The target was a tail assembly chaperone from Comamonadaceae, or possibly one domain of it. Its binding site spanned several helices, the edge of a β-sheet and neighboring loops, and the starting binder was a helical protein of 94 residues. Nothing was tested at the bench: all structures and changes in binding are model predictions.

Target sequence: MAVVLTRSPAYWADAFYVIPDQPGKPIVIDFQLRFKHLKKTERKELDQRLEVNARRYRERLQAISEGKADPGFTPEILDKEVLDLVLVDWSGFQDEGGSPAIYTPAARAQLVEDFPGIEAAFIASYLQSRDPDQKREAAAKNSEVPSGTT

Starting binder: MKKNKDKDKEELLKELVKLIKEFKKVFKEAKEKYEEKIKNSDDDSKIAEKKMKMIDKIDYNFPYMPRFFDEDPEAVLRIIKELILLLEELLKLA

The two are predicted to dock like this:
């Protein structure tokens, strides 16, 4: 019997967003996001573009720390575009009637308009969620025979 | 006054760099202290583990928070200041 694999399996990840309140006691909103497991090629292509984003932003901050003029930041891929590719559901949000808000890209756009910085929290959740085996990979590296190549 | 918006943004960006440096210092101190408390089991380890979970959530999200600086610089600075205050409170309680 051949097993038909799900073409686009998905998984849940934790996320949080911070709202200032009393000094040192912000309100933390916990919620969950559901991300698509990208196929190997799709993930590699996305990871390369996200690395360009991270490098460009780091270079910007380094220039400022060195007293240089702000070079600005031009993303290789927009956060909206990343989420359009990978975000398929959410949990922990309500609509005006108090019912669970159904995930759609339009609902996400409204949420992003209403809560400054929450899109970055979504991206942070995604990037962290992609390394579920980080502890396992570290353990595997510690048991590998040292390689003579770089 | 409004003619030099780029200069105002550069001043906020300099503040951002300063806050990121302060955040990294306080975060490292807080993380190391609570990791040691959990390892030694010297006090109520359930409370220490709950607070370490909060520190881990901050670690998950912080590297990407500054990315929306251009959209809302004041919000980014405010959020990072609040995270620093939270970490300082955790250090005080440890």
């Amino acid at each position: 019997m051949a097993v038909v694999l799900t073409r686009s399996p998905a998984y849940w990840a934790d996320a949080f967003y911070v709202i200032p309140d009393q000094p040192g006691k912000p309100i933390v909103i916990d919620f969950q996001l559901r991300f698509k497991h990208l196929k190997k090629t799709e993930r590699k292509e996305l990871d390369q573009r996200l690395e360009v984003n991270a490098r460009r932003y780091r270079e910007r901050l380094q220039a400022i720390s060195e007293g240089k003029a702000d070079p600005g930041f031009t993303p290789e891929i927009l956060d909206k575009e990343v989420l359009d590719l990978v975000l398929v559901d959410w949990s922990g949000f309500q609509d005006e009637g108090g019912s669970p808000a159904i995930y759609t890209p339009a609902a996400r756009a409204q949420l992003v308009e209403d809560f400054p910085g929450i899109e970055a929290a979504f991206i942070a959740s995604y990037l962290q969620s992609r390394d579920p085996d980080q502890k396992r990979e570290a353990a595997a590296k510690n048991s590998e025979v040292p390689s003579g190549t770089t | 006054m409004k003619k030099n918006k780029d200069k105002d943004k550069e001043e906020l960006l300099k503040e951002l760099v300063k806050l990121i440096k302060e955040f990294k210092k306080v975060f490292k101190e807080a993380k190391e202290k609570y990791e040691e408390k959990i390892k030694n089991s010297d006090d109520d380890s359930k409370i220490a583990e709950k607070k370490m979970k909060m520190i881990d959530k901050i670690d998950y999200n912080f590297p990407y928070m500054p990315r929306f600086f251009d959209e809302d610089p004041e919000a980014v600075l405010r959020i990072i200041k609040e995270l620093i205050l939270l970490l300082e409170e955790l250090l005080k309680l440890a």

At the outset, the binder's first helix lay against target R60, L61 and I64. Its second ran past target F16, A120, A124 and Q128, and its third met the loop carrying target P20 and P26. Each mutant was compared with the parent sequence, meaning the best design up to that point.

## Mutant 1

L13K/K53Y/K57Q made the modelled interaction much stronger and became the parent sequence. Binder K13 traded leucine's nonpolar contacts for a salt bridge with target D70. Position 53, previously without a steady partner, now held a tyrosine against target Q128, Q134 and E137. Binder Q57 gave up the lysine's salt bridge to target D30 but hydrogen-bonded to Q128 and the backbone of D14 and F16. An amide, being both donor and acceptor, suits an exposed strand edge. The binder also shifted, so no swap can take sole credit.

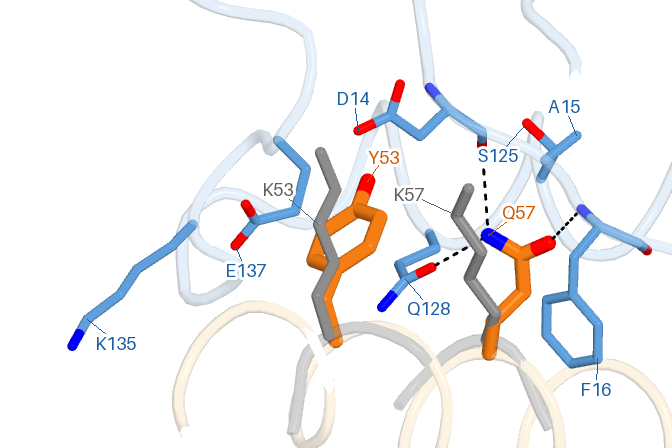
K57Q and K53Y near target D14, F16 and Q128, with the old binder laid onto the new pose, old side chains gray, new ones orange and target residues blue. Throughout, dashed lines are the polar contacts of just the one model drawn; some don't hold up in repeat predictions, and the text doesn't count them.

## Mutant 2

The calculation heavily disfavored N61L/F62L/L86E. No reliable pose emerged, leaving the new contacts unknown. Binder N61 had rested against target A120 and A124, while F62 had no consistent partner. Binder L86 had covered target F16, P26 and V28, a greasy patch where a carboxylate would probably be costly.

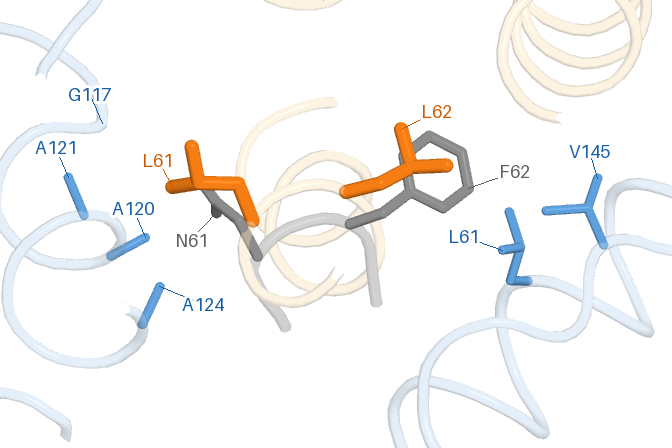
N61L and F62L, shown with target L61, A120, A121 and A124.

## Mutant 3

With Y53F/P66I/R78Y, the modelled interaction got weaker. Binder F53 kept a ring against target Q128. Binder I66 still touched target L61 but lacked the proline's backbone hydrogen bond to R60, and Y78 leaned on target P20 instead of forming arginine's salt bridge with D21. Those polar losses may explain the decline.

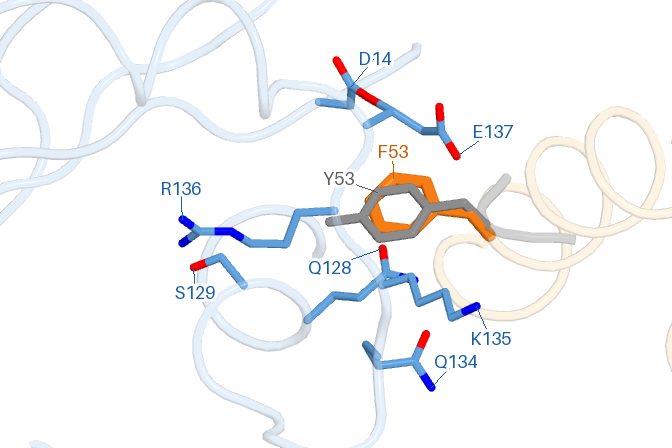
Y53F among target D14, Q128, K135 and E137.

## Mutant 4

D56K/M65I was strongly disfavored by the calculation. Binder D56 had hydrogen-bonded to target Q134, whereas lysine found no lasting partner. Neither residue at 65 held a steady contact, though β-branched isoleucine is less suited to a helix than methionine. The binder moved, and its Y53 came away from target Q128.

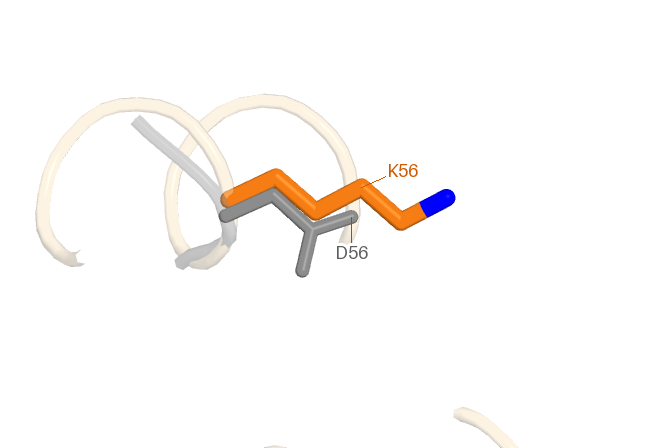
D56K, with the old binder laid onto the new pose and no target residue close enough to be drawn.

## Mutant 5

M54R/Y64M strengthened the modelled interaction and was carried forward. Binder R54 kept methionine's contact with target F16 and added a salt bridge to D30, as arginine's long stem and charged tip allow. Binder M64 left target Y57 but kept I123 and L127 and added A120 and A124, perhaps because a flexible chain fitted this nonpolar helix face better than a ring.

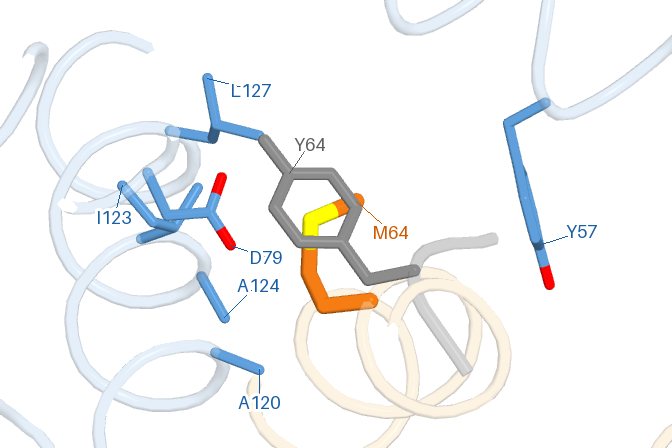
Y64M beside target Y57, A120, I123, A124 and L127.

## Mutant 6

R67F/E82H was disfavored by the calculation. Binder F67 lay against target Y57 and F73 as arginine had, but could not form its salt bridge with D79. Binder H82 simply kept glutamate's contact with target V18, making the lost charge pair the likelier cause.

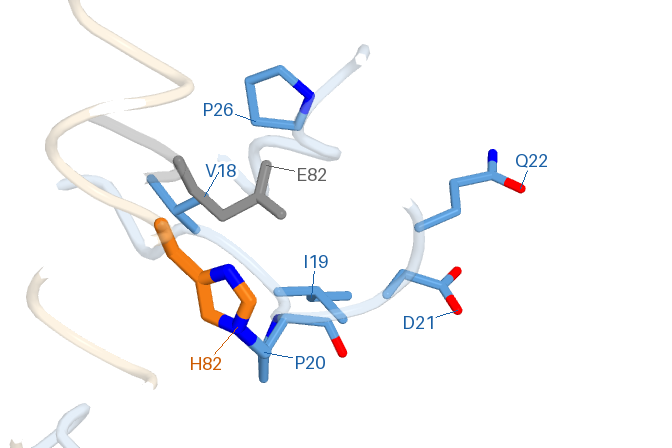
E82H next to target V18, I19, P20 and P26.

## Mutant 7

Y53F/P63A/D72V left the modelled interaction essentially unchanged, and the parent sequence stayed. Without the hydroxyl, binder F53 lost the hydrogen bonds to target D14 and K135, though its ring still met D14 and Q128. Binder P63 had only grazed target Y57, so alanine gave up little, and V72 made firmer contact with target P116. The hydroxyl seemed dispensable, unless small gains masked its loss.

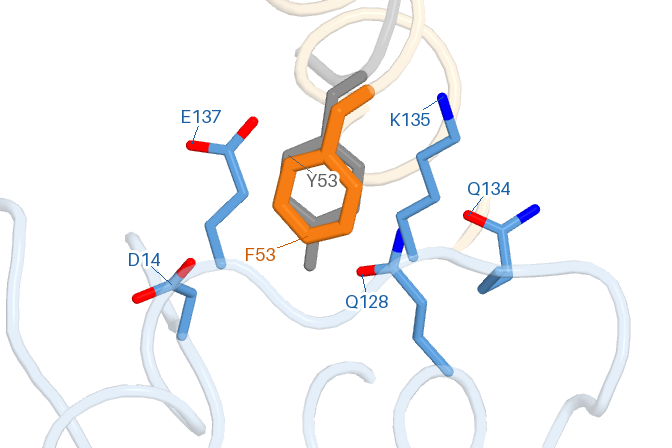
Y53F near target D14, Q128 and K135.

## Mutant 8

The modelled interaction weakened with K13L/R67Y. Binder L13 touched target R60 and I64 but lost the salt bridge to target D70. Binder Y67 stayed by target Y57 and F73 and hydrogen-bonded to the backbone of A54, while losing the bridge to D79. The new contacts apparently did not repay the loss of charge pairing.

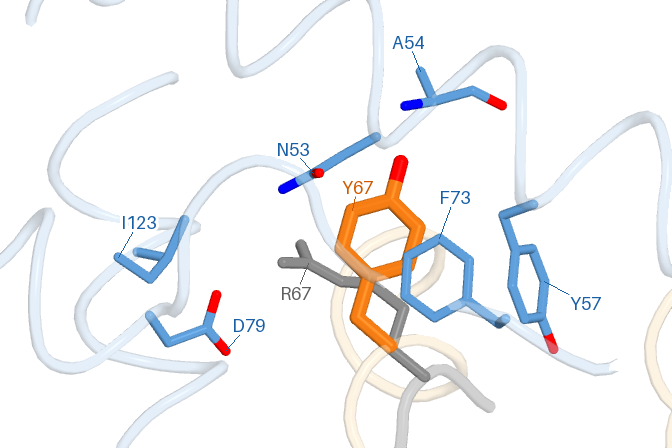
R67Y with target N53, A54, Y57, F73 and D79.

## Mutant 9

K13H/Y53N made the modelled interaction far weaker. Binder H13, shorter than lysine and mostly uncharged, only brushed target D70. Binder N53 hydrogen-bonded to target Q128 but lost the ring's broad contact with D14, Q128 and K135. Since phenylalanine had been tolerated in mutant 7, ring surface may have mattered more here than hydrogen bonding.

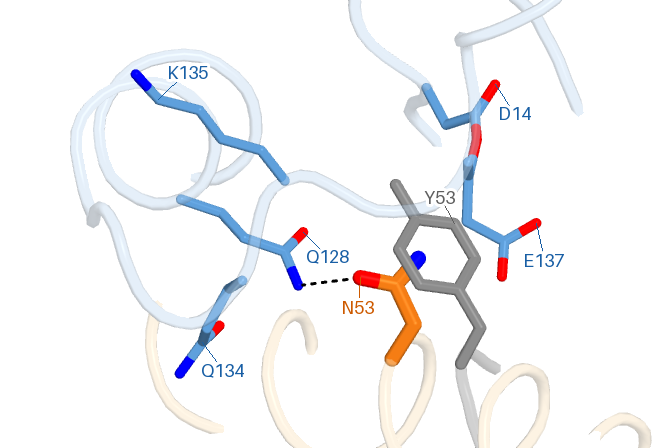
Y53N near target D14, Q128 and K135.

## Mutant 10

The calculation disfavored Q57R/A75V/E82S. Binder R57 extended its contacts from target F16 to D14 and Q128, V75 sat more firmly against target P20 and P116, and S82 touched target P26 as well as V18. These gains do not explain the result, although binder R54 left target F16, possibly crowded by the second arginine.

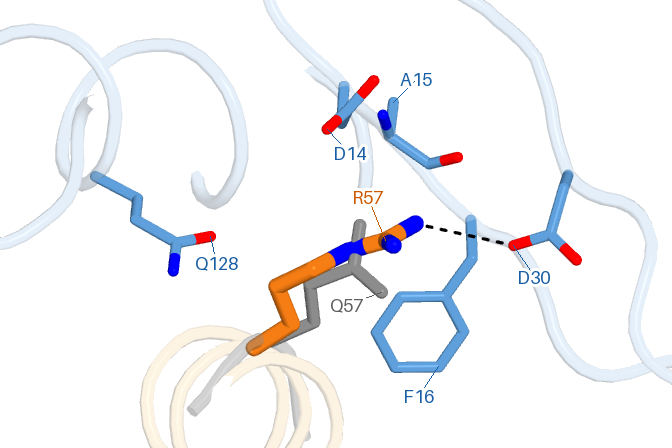
Q57R beside target D14, F16, D30 and Q128.

## Mutant 11

Y53F/D56F/E82K made no appreciable difference to the modelled interaction and was not kept. Binder F53 again retained its ring contacts with target D14 and Q128, and F56 touched target Q134 as aspartate had. Binder K82 reached target P26 and hydrogen-bonded to the backbone of Q22 and G24. Loop carbonyls suit a donor like lysine, but the set brought no net gain.

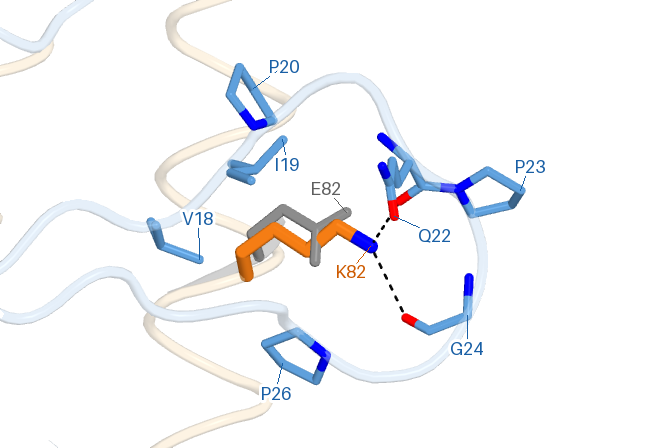
E82K by target V18, Q22, G24 and P26.

## Mutant 12

M65W/L85V gave a weaker modelled interaction. Binder M65, which in this parent sequence rested on target A120 and A121, gave way to a tryptophan lying against Y17 and G117 instead. Binder V85 still touched target P26. Binder R54, N61 and I79 all lost contacts, suggesting that the bulky ring or the shorter valine unsettled the fit.

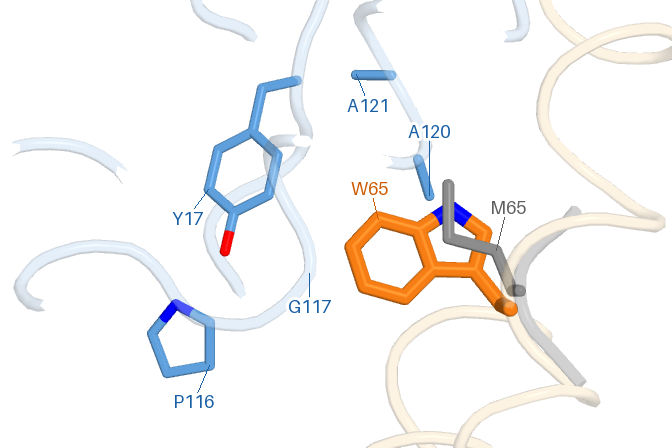
M65W among target Y17, G117, A120 and A121.

## Mutant 13

D56A/D70P was sharply disfavored by the calculation. Binder A56 only skimmed target Q128 and Q134. Binder P70 still touched target R60 but could not form aspartate's salt bridge, and binder K13 lost its own bridge to target D70. Removing the repulsion between the two chains' D70 residues evidently did not compensate, and proline may also have distorted the helix end.

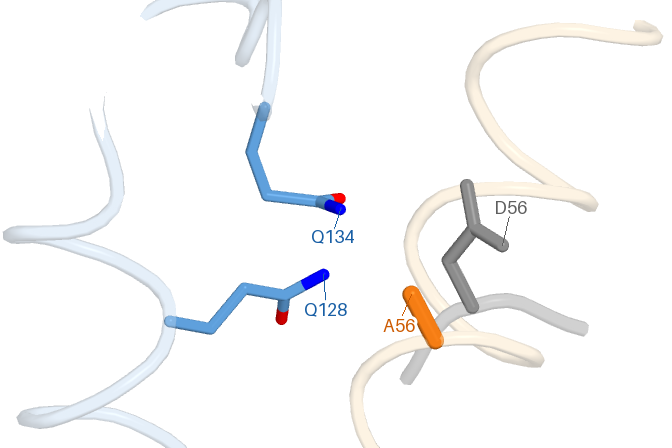
D56A opposite target Q128 and Q134.

## Mutant 14

Under R54W/L85V, the modelled interaction became much weaker. Binder W54 covered target F16, V28 and D30, putting a large neutral ring beside the carboxylate that arginine had paired with. Binder V85 kept target P26 and added G24. The lost salt bridge is a plausible cause, but L85V also appeared in the disfavored mutant 12 and may share the blame.

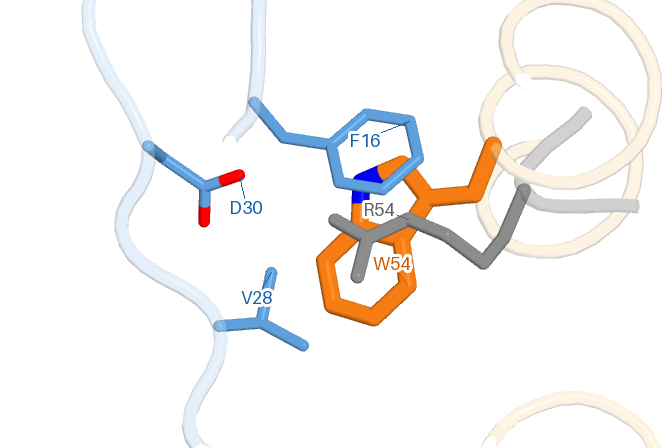
R54W against target F16, V28 and D30.

## Mutant 15

F68Y/E82H was favored by the calculation and became the parent sequence. Binder F68 had touched target G117; tyrosine added contact with E119 and A120 and hydrogen bonds to D79 and E119, acids well suited to its hydroxyl. Binder H82 now reached beyond target V18 to P26 and hydrogen-bonded to the backbone of I19 and Q22. It had not done so in mutant 6, so its role seemed to depend on context. Elsewhere, binder K24 gained hydrogen bonds to target Q62 and S65.

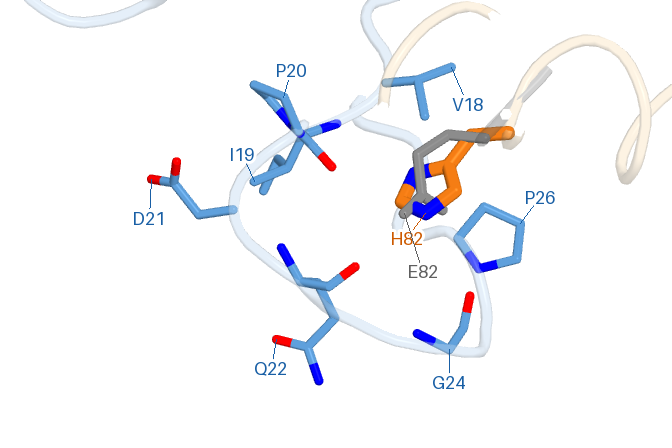
E82H alongside target V18, I19, Q22 and P26.

## Mutant 16

Y53Q/R54A/D72E weakened the modelled interaction greatly. Binder Q53 hardly reached target Q128, where tyrosine had lain against both Q128 and A138. Binder A54 was too short for either target F16 or D30, while E72 kept aspartate's contact with target P116. The two emptied sites probably accounted for the drop.

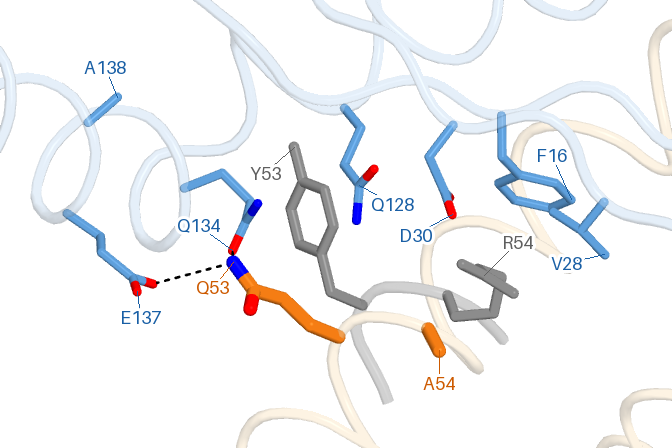
Y53Q and R54A near target F16, D30, Q128 and A138.

## Mutant 17

The calculation strongly disfavored Q57S/F62P. Binder S57 still touched target F16 and hydrogen-bonded to Q128, but lost glutamine's bonds to the backbone of D14 and F16 and its contact with A124 and S125. Binder P62 gave up the contact phenylalanine had by then made with target L61. Proline within a helix may also have bent the segment carrying much of the interface.

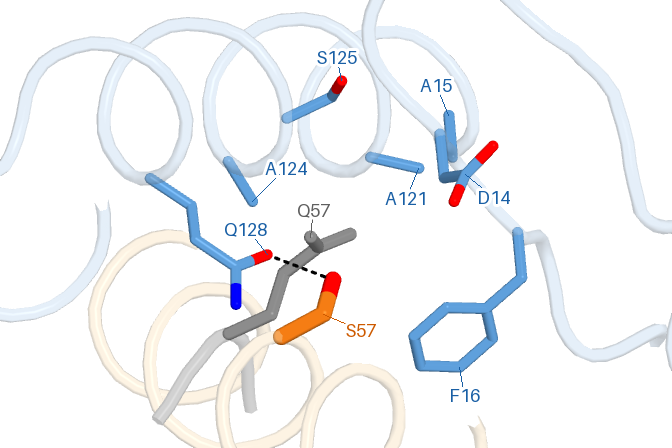
Q57S among target D14, F16, A124, S125 and Q128.

## What the predictions favor

The best design was mutant 15, carrying L13K/K53Y/M54R/K57Q/Y64M/F68Y/E82H. It had a confidently modelled interface, and its predicted interaction was far stronger than that of the starting binder.

Final binder: MKKNKDKDKEELKKELVKLIKEFKKVFKEAKEKYEEKIKNSDDDSKIAEKKMYRIDQIDYNFPMMPRYFDEDPEAVLRIIKHLILLLEELLKLA

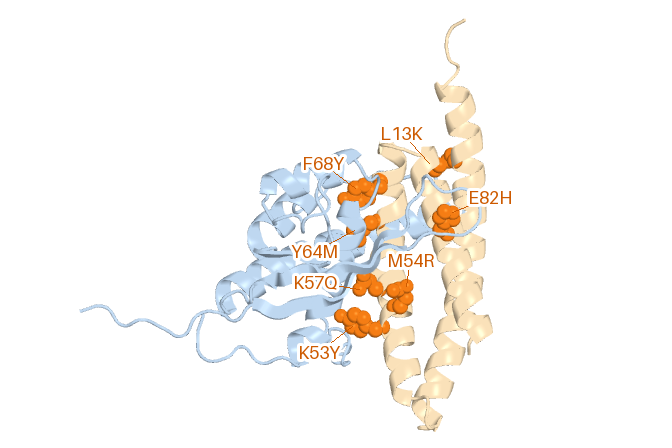
The final complex, with the target pale blue, the binder pale orange and side chains that differ from the start as orange spheres.

Because swaps always came in groups, each positional preference is an inference. The binder's second helix carried most of the interface. There the predictions favored an aromatic ring at 53 against target Q128, arginine at 54 spanning target F16 and D30, and glutamine at 57 along the strand edge. They also favored methionine at 64 over target A120, I123 and A124, and tyrosine at 68 toward target D79 and E119. Binder 56 appeared to need a side chain that reached target Q134, with aspartate or phenylalanine tolerated.

On the flanks, the calculations preferred lysine at binder 13 for target D70, aspartate at binder 70 for target R60, and leucines at 85 and 86 over target P26. Histidine at binder 82 could bond to the target's loop backbone, though its separate benefit was unproven. Arginine at binder 67 fared better than aromatic replacements, even though its salt bridge was absent from the final model.

The predictions argued against trading salt bridges for neutral bulk, removing the ring at binder 53, shortening 54 or 57, and replacing M65 with isoleucine or tryptophan. Mutants with new helix prolines, or with an acid facing the target's F16/P26/V28 patch, were also heavily disfavored.